# Minibinder substitutions against a Porphyromonas DUF3109 family protein

The target was a DUF3109 family protein from Porphyromonas.

Target sequence: MIQIDDKVVSFEILEECFACDYAVCRGACCVHGDAGPPATERECRSYQRHLSLLEPHLAPEASELIHHQGVSYIDMTGERVLSIVNGENCAFTLHPTPPEGVRCAIEWYASTHPEVQLEKPISCRLYPIRVRQFKYFSSLHYDRWDICQAAVERGRKLGIKVYQFVREPLIAAFGAHFYDQLIEADKLLQEARRKEAEDRRAAKH

Starting minibinder: GFGELIEVLNKVAEQMSVAPFVEYLADKENQEQKEKDARELLEELKKEEKTEKIEKIIDFLEILLAFDDYLVHVYNSKKR

Computed backbone of the complex, before any changes:
Amino acid sequence: MIQIDDKVVSFEILEECFACDYAVCRGACCVHGDAGPPATERECRSYQRHLSLLEPHLAPEASELIHHQGVSYIDMTGERVLSIVNGENCAFTLHPTPPEGVRCAIEWYASTHPEVQLEKPISCRLYPIRVRQFKYFSSLHYDRWDICQAAVERGRKLGIKVYQFVREPLIAAFGAHFYDQLIEADKLLQEARRKEAEDRRAAKH
Amino acid sequence: GFGELIEVLNKVAEQMSVAPFVEYLADKENQEQKEKDARELLEELKKEEKTEKIEKIIDFLEILLAFDDYLVHVYNSKKR
């Protein structure tokens, strides 16, 4: 792990490769999982305010669920997450499903209506980085999910590391200065890995 | 015992740095027992009245015990 001020960052975020391959995964992360994606109270208030704009683009059962339960719920771990349909599908999945695959309705609406200040949850933008927020600190981990294997392969092929892939969301969540510190932390970690490799070769002899 | 662990966690909270705990676990011979002691202490601290110091120690223990790799490089931007 690397600590940057009040943030503890997994080495995997700096070393592992990842780049979403939508052509292969077709948006699988929106329709799998035991709980909805984490969303802040402020994000949930935004989705509630814009519900009349989003609802025409949601499945009828998702719209009905939101009216009964709301845009979010507290999951079994105590975390606020977006509502899910049929125990698995994010309620904010675009309906009808596009031919190219599953899309987030929030992201789609924002892309076609730039005048509306609407964004999908920061947790979805940061994936595969998972952020756990505590009162005084936060931790950033790399989440491994079998459905994203194509993203791992594409990231390795392109030489794109996790923190580089999600640069814009990291800046949005933690600021440009934090991202600059991640770049410096990557340099330090590469030097440390080089020295570890040298020391292992020396110990063998 | 718990005496050394509490002293280490006091340093973590005072310094706002994970490094003292990573050094505490660096002794591979006792690492498994030290992790077990830390998990037990975490559960006991969760039952206590929450002071600012106790909350910081809980936050650090929750974070530190969730990582598989205890190697750490501390970067402090405040010195810039």
């Amino acid at each position: 792990m690397i600590q940057i001020d009040d943030k503890v960052v997994s080495f995997e975020i700096l070393e592992e490769c990842f780049a979403c391959d939508y052509a292969v995964c077709r948006g699988a992360c929106c329709v799998h999982g035991d709980a909805g994606p984490p969303a802040t109270e402020r994000e949930c208030r935004s989705y509630q305010r814009h519900l009349s704009l989003l609802e025409p683009h949601l499945a009828p059962e998702a719209s009905e669920l939101i009216h009964h339960q709301g845009v979010s719920y507290i999951d079994m771990t105590g975390e606020r997450v977006l509502s899910i349909v049929n125990g698995e599908n994010c309620a904010f999945t675009l309906h009808p499903t596009p031919p190219e695959g599953v899309r987030c309705a929030i992201e789609w609406y924002a892309s076609t209506h730039p005048e509306v200040q609407l964004e999908k949850p920061i947790s979805c933008r940061l994936y595969p980085i998972r952020v756990r927020q505590f009162k005084y600190f936060s931790s950033l981990h790399y989440d491994r999910w079998d459905i994203c294997q194509a993203a791992v392969e594409r990231g390795r092929k392109l030489g794109i590391k996790v923190y580089q892939f999600v640069r814009e969301p990291l800046i949005a969540a933690f600021g440009a200065h934090f991202y600059d510190q991640l770049i410096e932390a990557d340099k330090l970690l590469q030097e440390a890995r080089r020295k570890e490799a040298e020391d292992r070769r020396a110990a063998k002899h | 015992g718990f005496g050394e662990l509490i002293e280490v966690l006091n340093k973590v909270a005072e310094q706002m740095s994970v490094a003292p705990f990573v050094e505490y676990l660096a002794d591979k011979e006792n690492q498994e027992q030290k992790e077990k002691d830390a998990r037990e202490l975490l559960e006991e601290l969760k039952k206590e009245e929450k002071t600012e110091k106790i909350e910081k120690i809980i936050d650090f223990l929750e974070i530190l015990l969730a990582f598989d790799d205890y190697l750490v490089h501390v970067y402090n931007s405040k010195k810039r």

Binding was never measured, and every structure and outcome described here came from a computational prediction.

## Helix 4 and the loop after it

The first design combined E52L and E62D, and predicted affinity decreased relative to the parent (the best design so far, here the starting sequence). Binder E52 had rested against target Y136, while E62 had formed a salt bridge with target R132 and touched F134. The variant could not be placed reliably. A shorter aspartate might have struggled to reach R132, but either substitution could have been responsible.

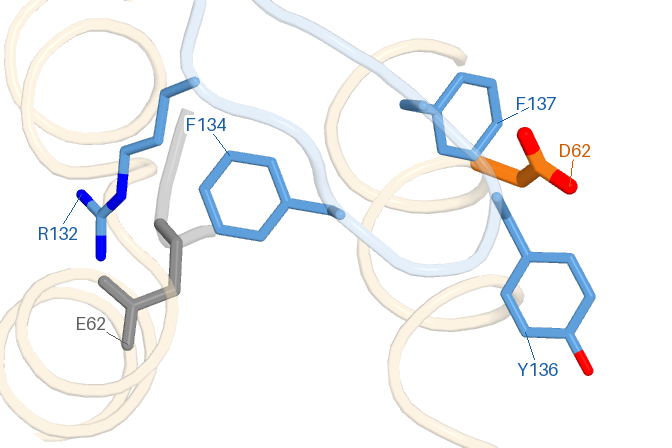
E62D laid onto the parent's pose near target R132, F134, Y136 and F137, with the old side chain gray, the new one orange and target residues blue. In every panel, a dashed line is a polar contact in that particular model; the text follows the consensus of the predictions, so the two can differ.

F67W with N76T left predicted affinity about the same. The binder's loop residue F67 had lain against target M1, V8, V9, S10 and H141, whereas binder N76 had no stable partner. The new pose was uncertain, so it gave no evidence of how the larger ring fitted. The parent was kept.

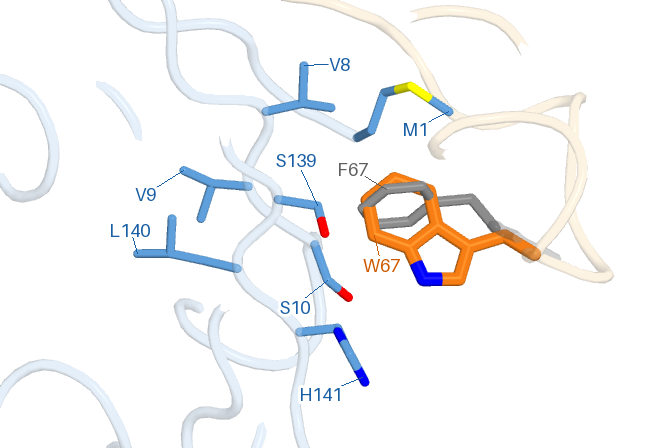
F67W among target M1, V8, V9, S10 and H141.

Pairing K56L with D69R lowered predicted affinity. K56, on binder helix 4, had leaned on target Y136, and D69 in the following loop had made no lasting contact. Without a dependable pose, the loss of the lysine could not be separated from the charge reversal.

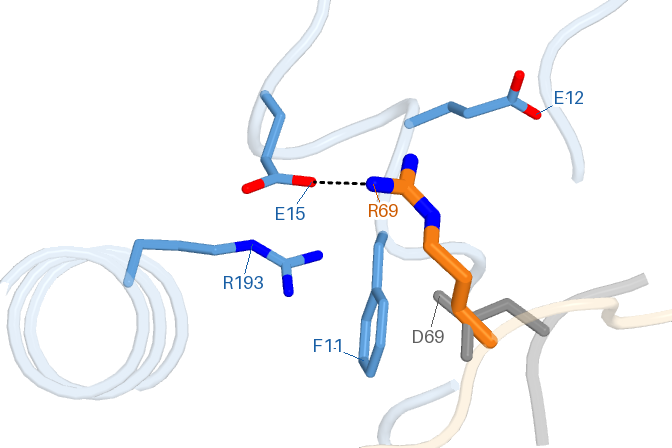
D69R with target F11, E12, E15 and R193.

Predicted affinity also fell with V18L and F67Y. On binder helix 2, V18 had touched target Q3 and made a backbone hydrogen bond to it, while F67 had covered the patch around target V8. Both replacements added bulk, but the modelled complex was too uncertain to show any crowding.

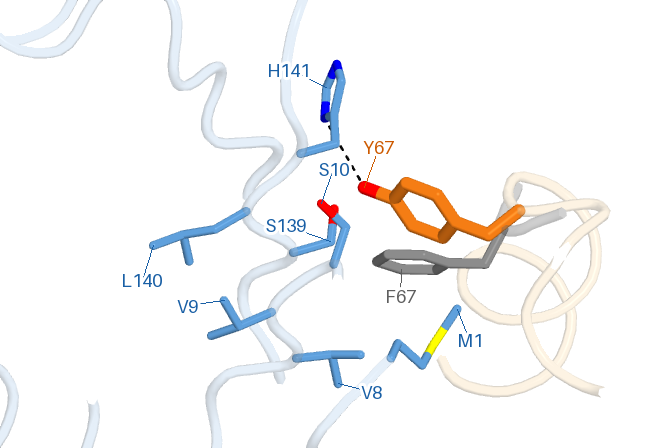
F67Y beside target M1, V8, V9, S10 and H141.

The design carrying D59W and F60M lost predicted affinity. In binder helix 4, D59 had touched target F134 and hydrogen-bonded to the backbone of K135 and Y136, and F60 had met target F137. No trustworthy pose emerged, though tryptophan's inability to accept hydrogen bonds as a carboxylate does offered one explanation.

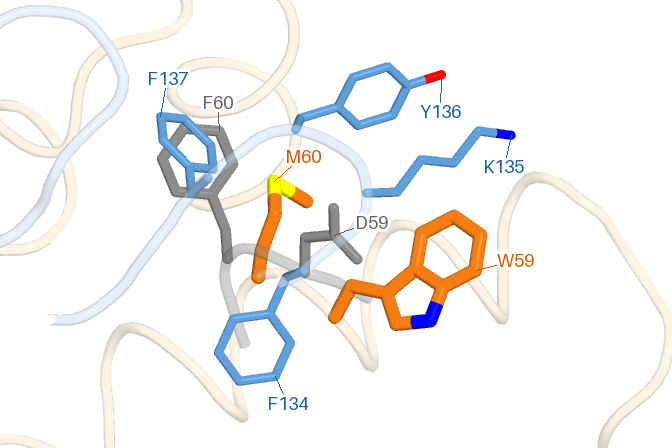
D59W and F60M at target F134, K135, Y136 and F137.

With E62R and I63A, predicted affinity decreased. Binder E62 had paired with target R132, and I63 had nestled among target V8, F134, F137 and S139. Charge repulsion and lost hydrophobic packing were both plausible costs, but the variant's placement was unresolved.

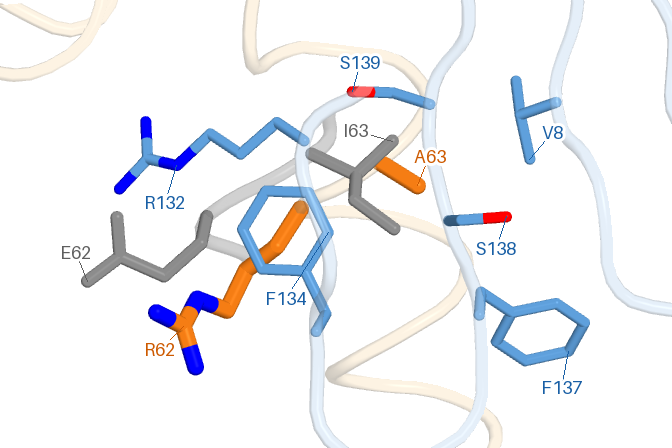
I63A and E62R near target V8, R132, F134, F137 and S139.

E55I plus F67E made little difference to predicted affinity. Binder I55 still touched target K135 and Y136 but lacked the glutamate's salt bridge to K135. Binder E67 only grazed target S10, giving up the phenylalanine's broad contact. These losses did not explain the neutral result, and the starting sequence remained the parent.

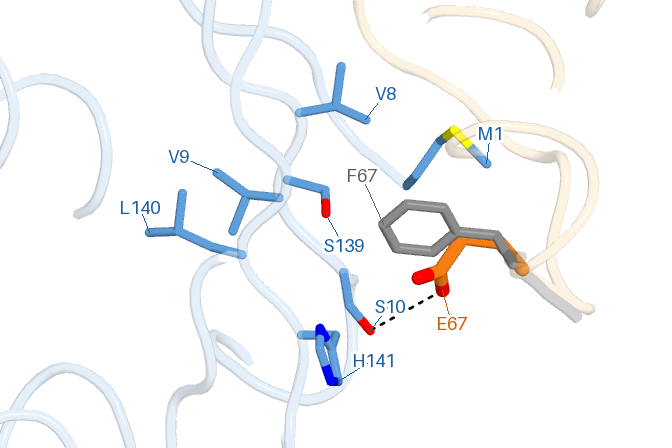
F67E with target M1, V8, V9, S10 and H141.

## The target loop from F134 to F137

D59E and L71R together increased predicted affinity, and both were carried forward. Binder E59 hydrogen-bonded to the backbone of target F137 as well as K135 and Y136, and its packing spread from F134 to K135 and Y136. Binder R71 held no steady contact in this model, whereas L71 had touched target F11 and shared a backbone hydrogen bond with M1. Glutamate's extra reach seemed the likelier benefit, although D59E was never tested alone.

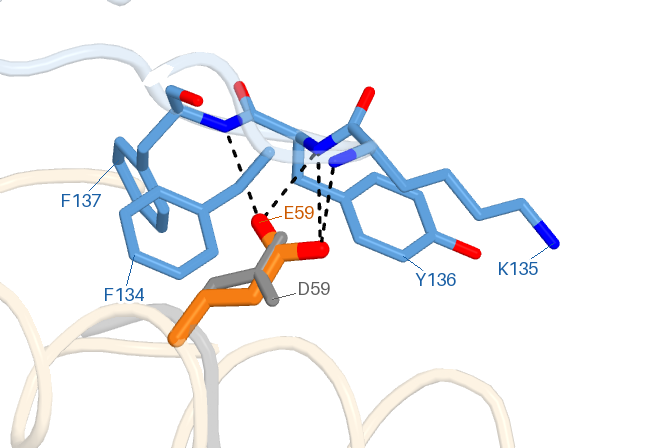
D59E beside target F134, K135, Y136 and F137.

E59W on its own caused a large decrease in predicted affinity. The binder lost the carboxylate that had gripped the backbone of target K135, Y136 and F137, and it no longer had a convincing pose. Like the earlier design containing D59W, this suggested that the loop suited a hydrogen-bond acceptor better than a bulky ring.

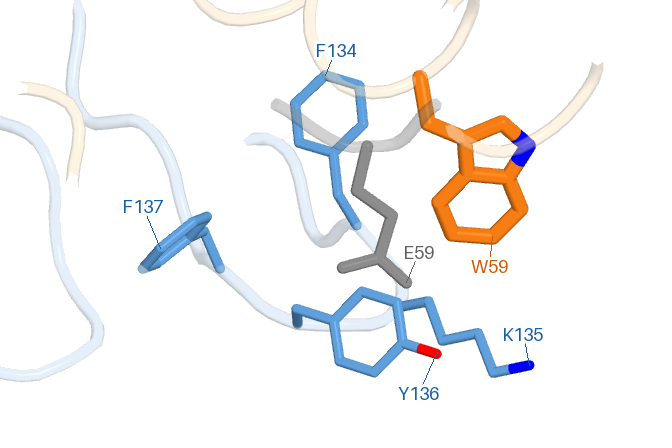
E59W at the target loop from F134 to F137.

Next came M16E with H73I, which raised predicted affinity and became the parent. Binder E16 retained the methionine's backbone hydrogen bond to target Q3 and its contact with F137. On the binder's strand, I73 reached target M1, where histidine had found no regular partner. Target F137 also gained contact with binder K56 and F60, while binder I63 lost target F137 and S138. Isoleucine's preference for strands may have helped, but its contribution was not isolated.

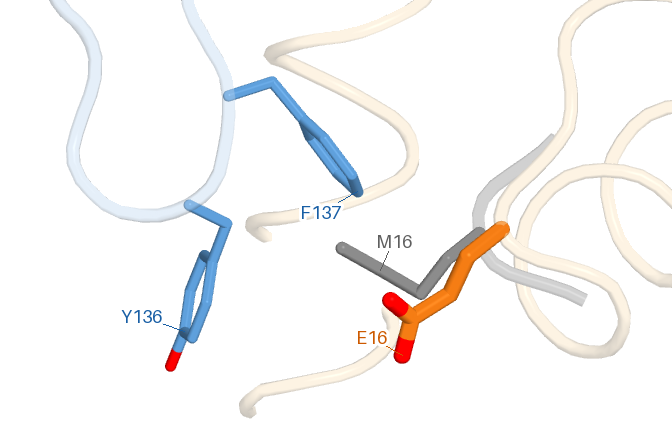
M16E near target Y136 and F137.

## Around the target's N-terminal strand

Predicted affinity rose with V22A, which was retained. On binder helix 2, valine had touched target M1, while alanine made no consistent contact in this model. The contacts did not account for the gain.

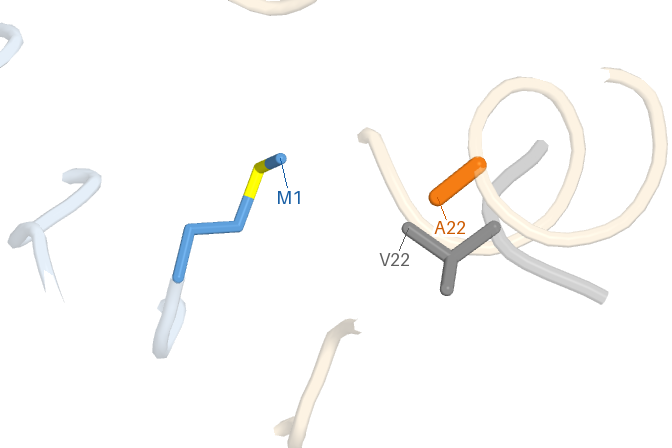
V22A and target M1.

F60I left predicted affinity essentially unchanged and was not adopted. Both side chains sat against target F137, suggesting that this binder position could manage with a hydrophobic residue lacking an aromatic ring.

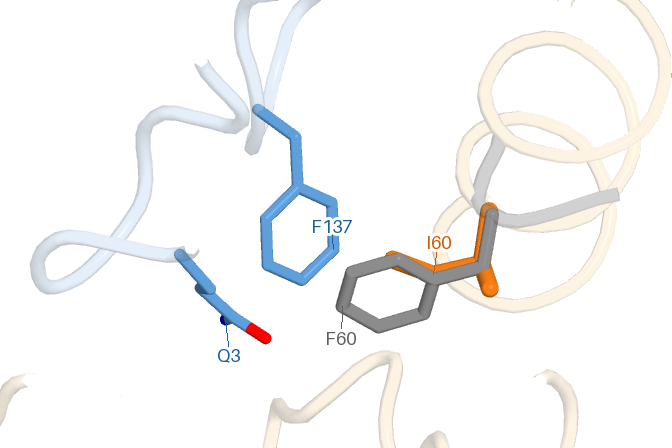
F60I with target Q3 and F137.

After V72I and Y75I, predicted affinity again held level, so the parent stayed. Binder position 72 touched target M1 either way. Y75 had lain across target I2, I4, Q181, E184 and L188, whereas I75 met I4, A185 and L188. It kept the backbone pairing with target Q3 and added one with D5, while binder I73 lost contact with target F11. The gains and losses may have cancelled.

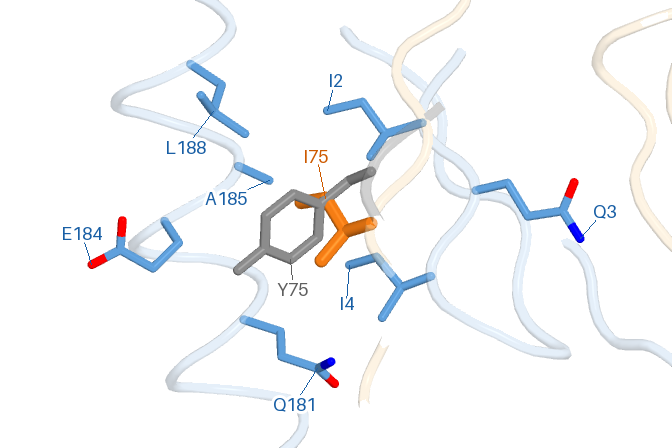
Y75I among target I2, Q3, I4, Q181, E184, A185 and L188.

The reversion E16M decreased predicted affinity. Both binder residues made the backbone hydrogen bond to target Q3, and methionine added a contact with F137 that glutamate by then lacked. This comparison isolated a preference for glutamate, which was kept, although the contacts gave no reason for it.

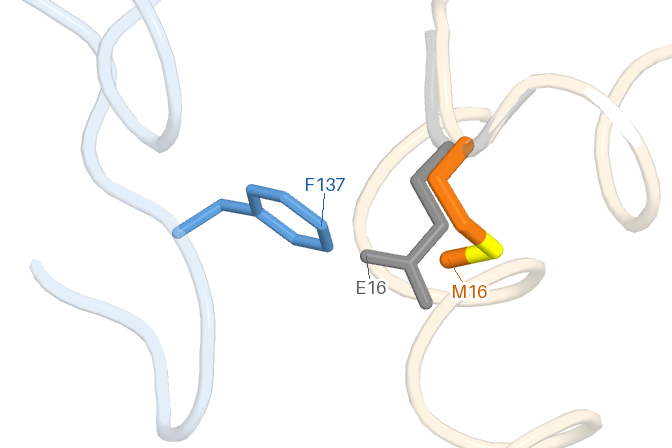
E16M beside target F137.

L64V increased predicted affinity and joined the parent. This helix 4 position touched target M1 before and after, but binder V18 and A22 now reached M1 too. The smaller side chain may have let helix 2 settle closer to the target's N-terminus.

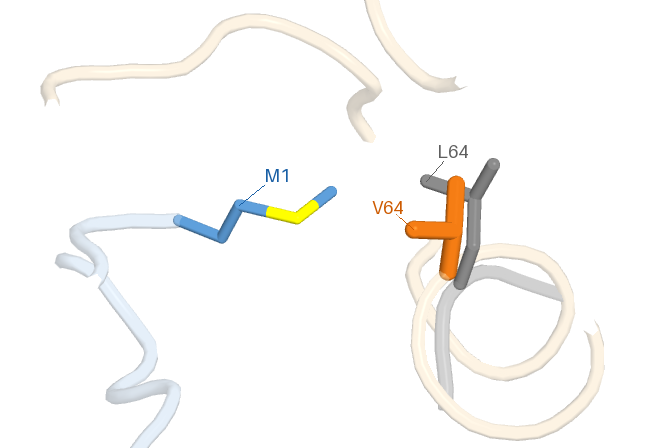
L64V next to target M1.

## The binder's loop and helical face

Reversing a charge with R71E had no clear effect on predicted affinity. In this parent, binder R71 paired with the backbone of target M1, touched F11 and formed a salt bridge with E196, while sitting near the like-charged R193. Glutamate kept the M1 and F11 contacts but bridged to R193 and sat near E196. Each residue thus had one attraction and one repulsion, which probably evened out. Contacts of binder V18 with target M1 and binder F67 with target V9 were also lost, and R71 stayed.

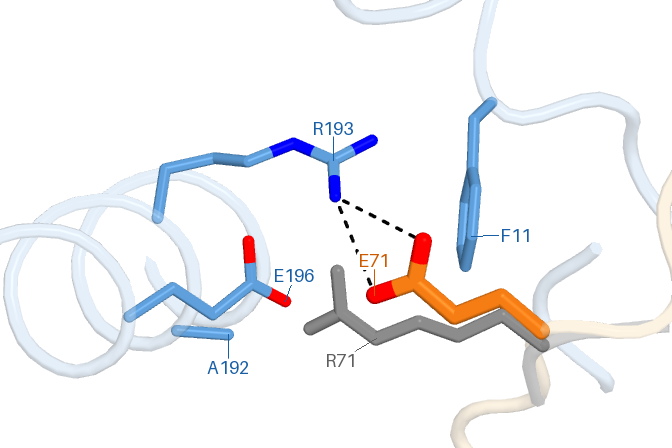
R71E with target F11, A192, R193 and E196.

K56N combined with F67M cut predicted affinity sharply. Binder K56 had lain along target Y136 and F137, which the shorter asparagine hardly reached, and binder E55 lost its hydrogen bond to Y136. M67 preserved the phenylalanine's contacts except with target V9. Since an earlier design had tolerated F67E, position 56 was the stronger suspect, though that comparison involved another parent and another paired substitution.

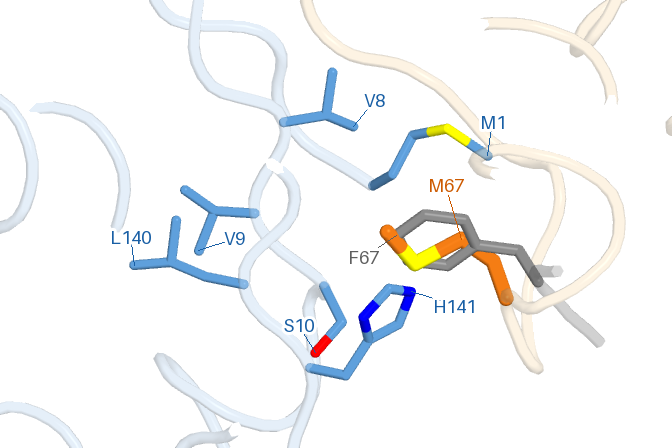
F67M among target M1, V8, V9, S10 and H141.

V18L with I63S produced a large drop in predicted affinity. Binder L18 kept target M1, V8 and the backbone hydrogen bond to Q3, but no longer packed against Q3. Binder S63 hydrogen-bonded to target S139 and touched F134 and F137, but gave up V8. Binder E16, K56 and I73 also lost their respective contacts with target Q3, F137 and I2. A small polar residue may have suited this hydrophobic patch poorly, or leucine may have shifted helix 2.

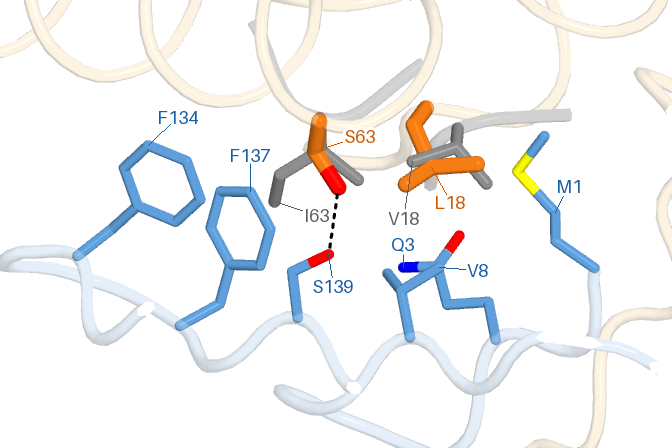
I63S and V18L with target M1, Q3, V8, F134, F137 and S139.

## The whole interface

The best design carried M16E, V22A, D59E, L64V, L71R and H73I. Its predicted affinity was far above that of the start, and its interface was modelled with confidence.

Best design: GFGELIEVLNKVAEQESVAPFAEYLADKENQEQKEKDARELLEELKKEEKTEKIEKIIEFLEIVLAFDDYRVIVYNSKKR

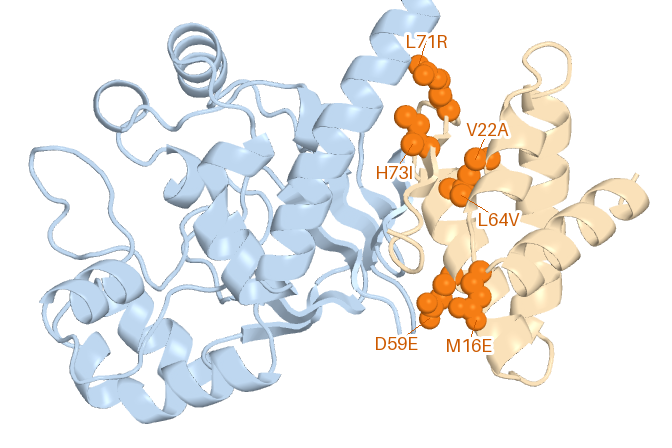
The whole complex, with the target pale blue, the binder pale orange and side chains that differ from the start as orange spheres.

The predictions favored a binder that held both the target's F134 to F137 loop and its N-terminal strand. At the loop, that meant glutamate at binder position 59 to accept backbone hydrogen bonds, supported by K56 along the aromatic rings and by E55 and E62 opposite target K135 and R132. Hydrophobic I63 spanned target V8 and F134, and binder position 60 accepted phenylalanine or isoleucine.

Near the N-terminus, the models favored backbone pairing through binder positions 71, 73 and 75, glutamate at 16, and compact side chains around target M1, namely V18, A22 and V64. Either charge was tolerated at 71. They argued most directly against tryptophan at 59 and methionine at 16. Replacing K56 or E62, shrinking I63 and placing leucine at 18 also looked best avoided, although each was seen only alongside a second substitution.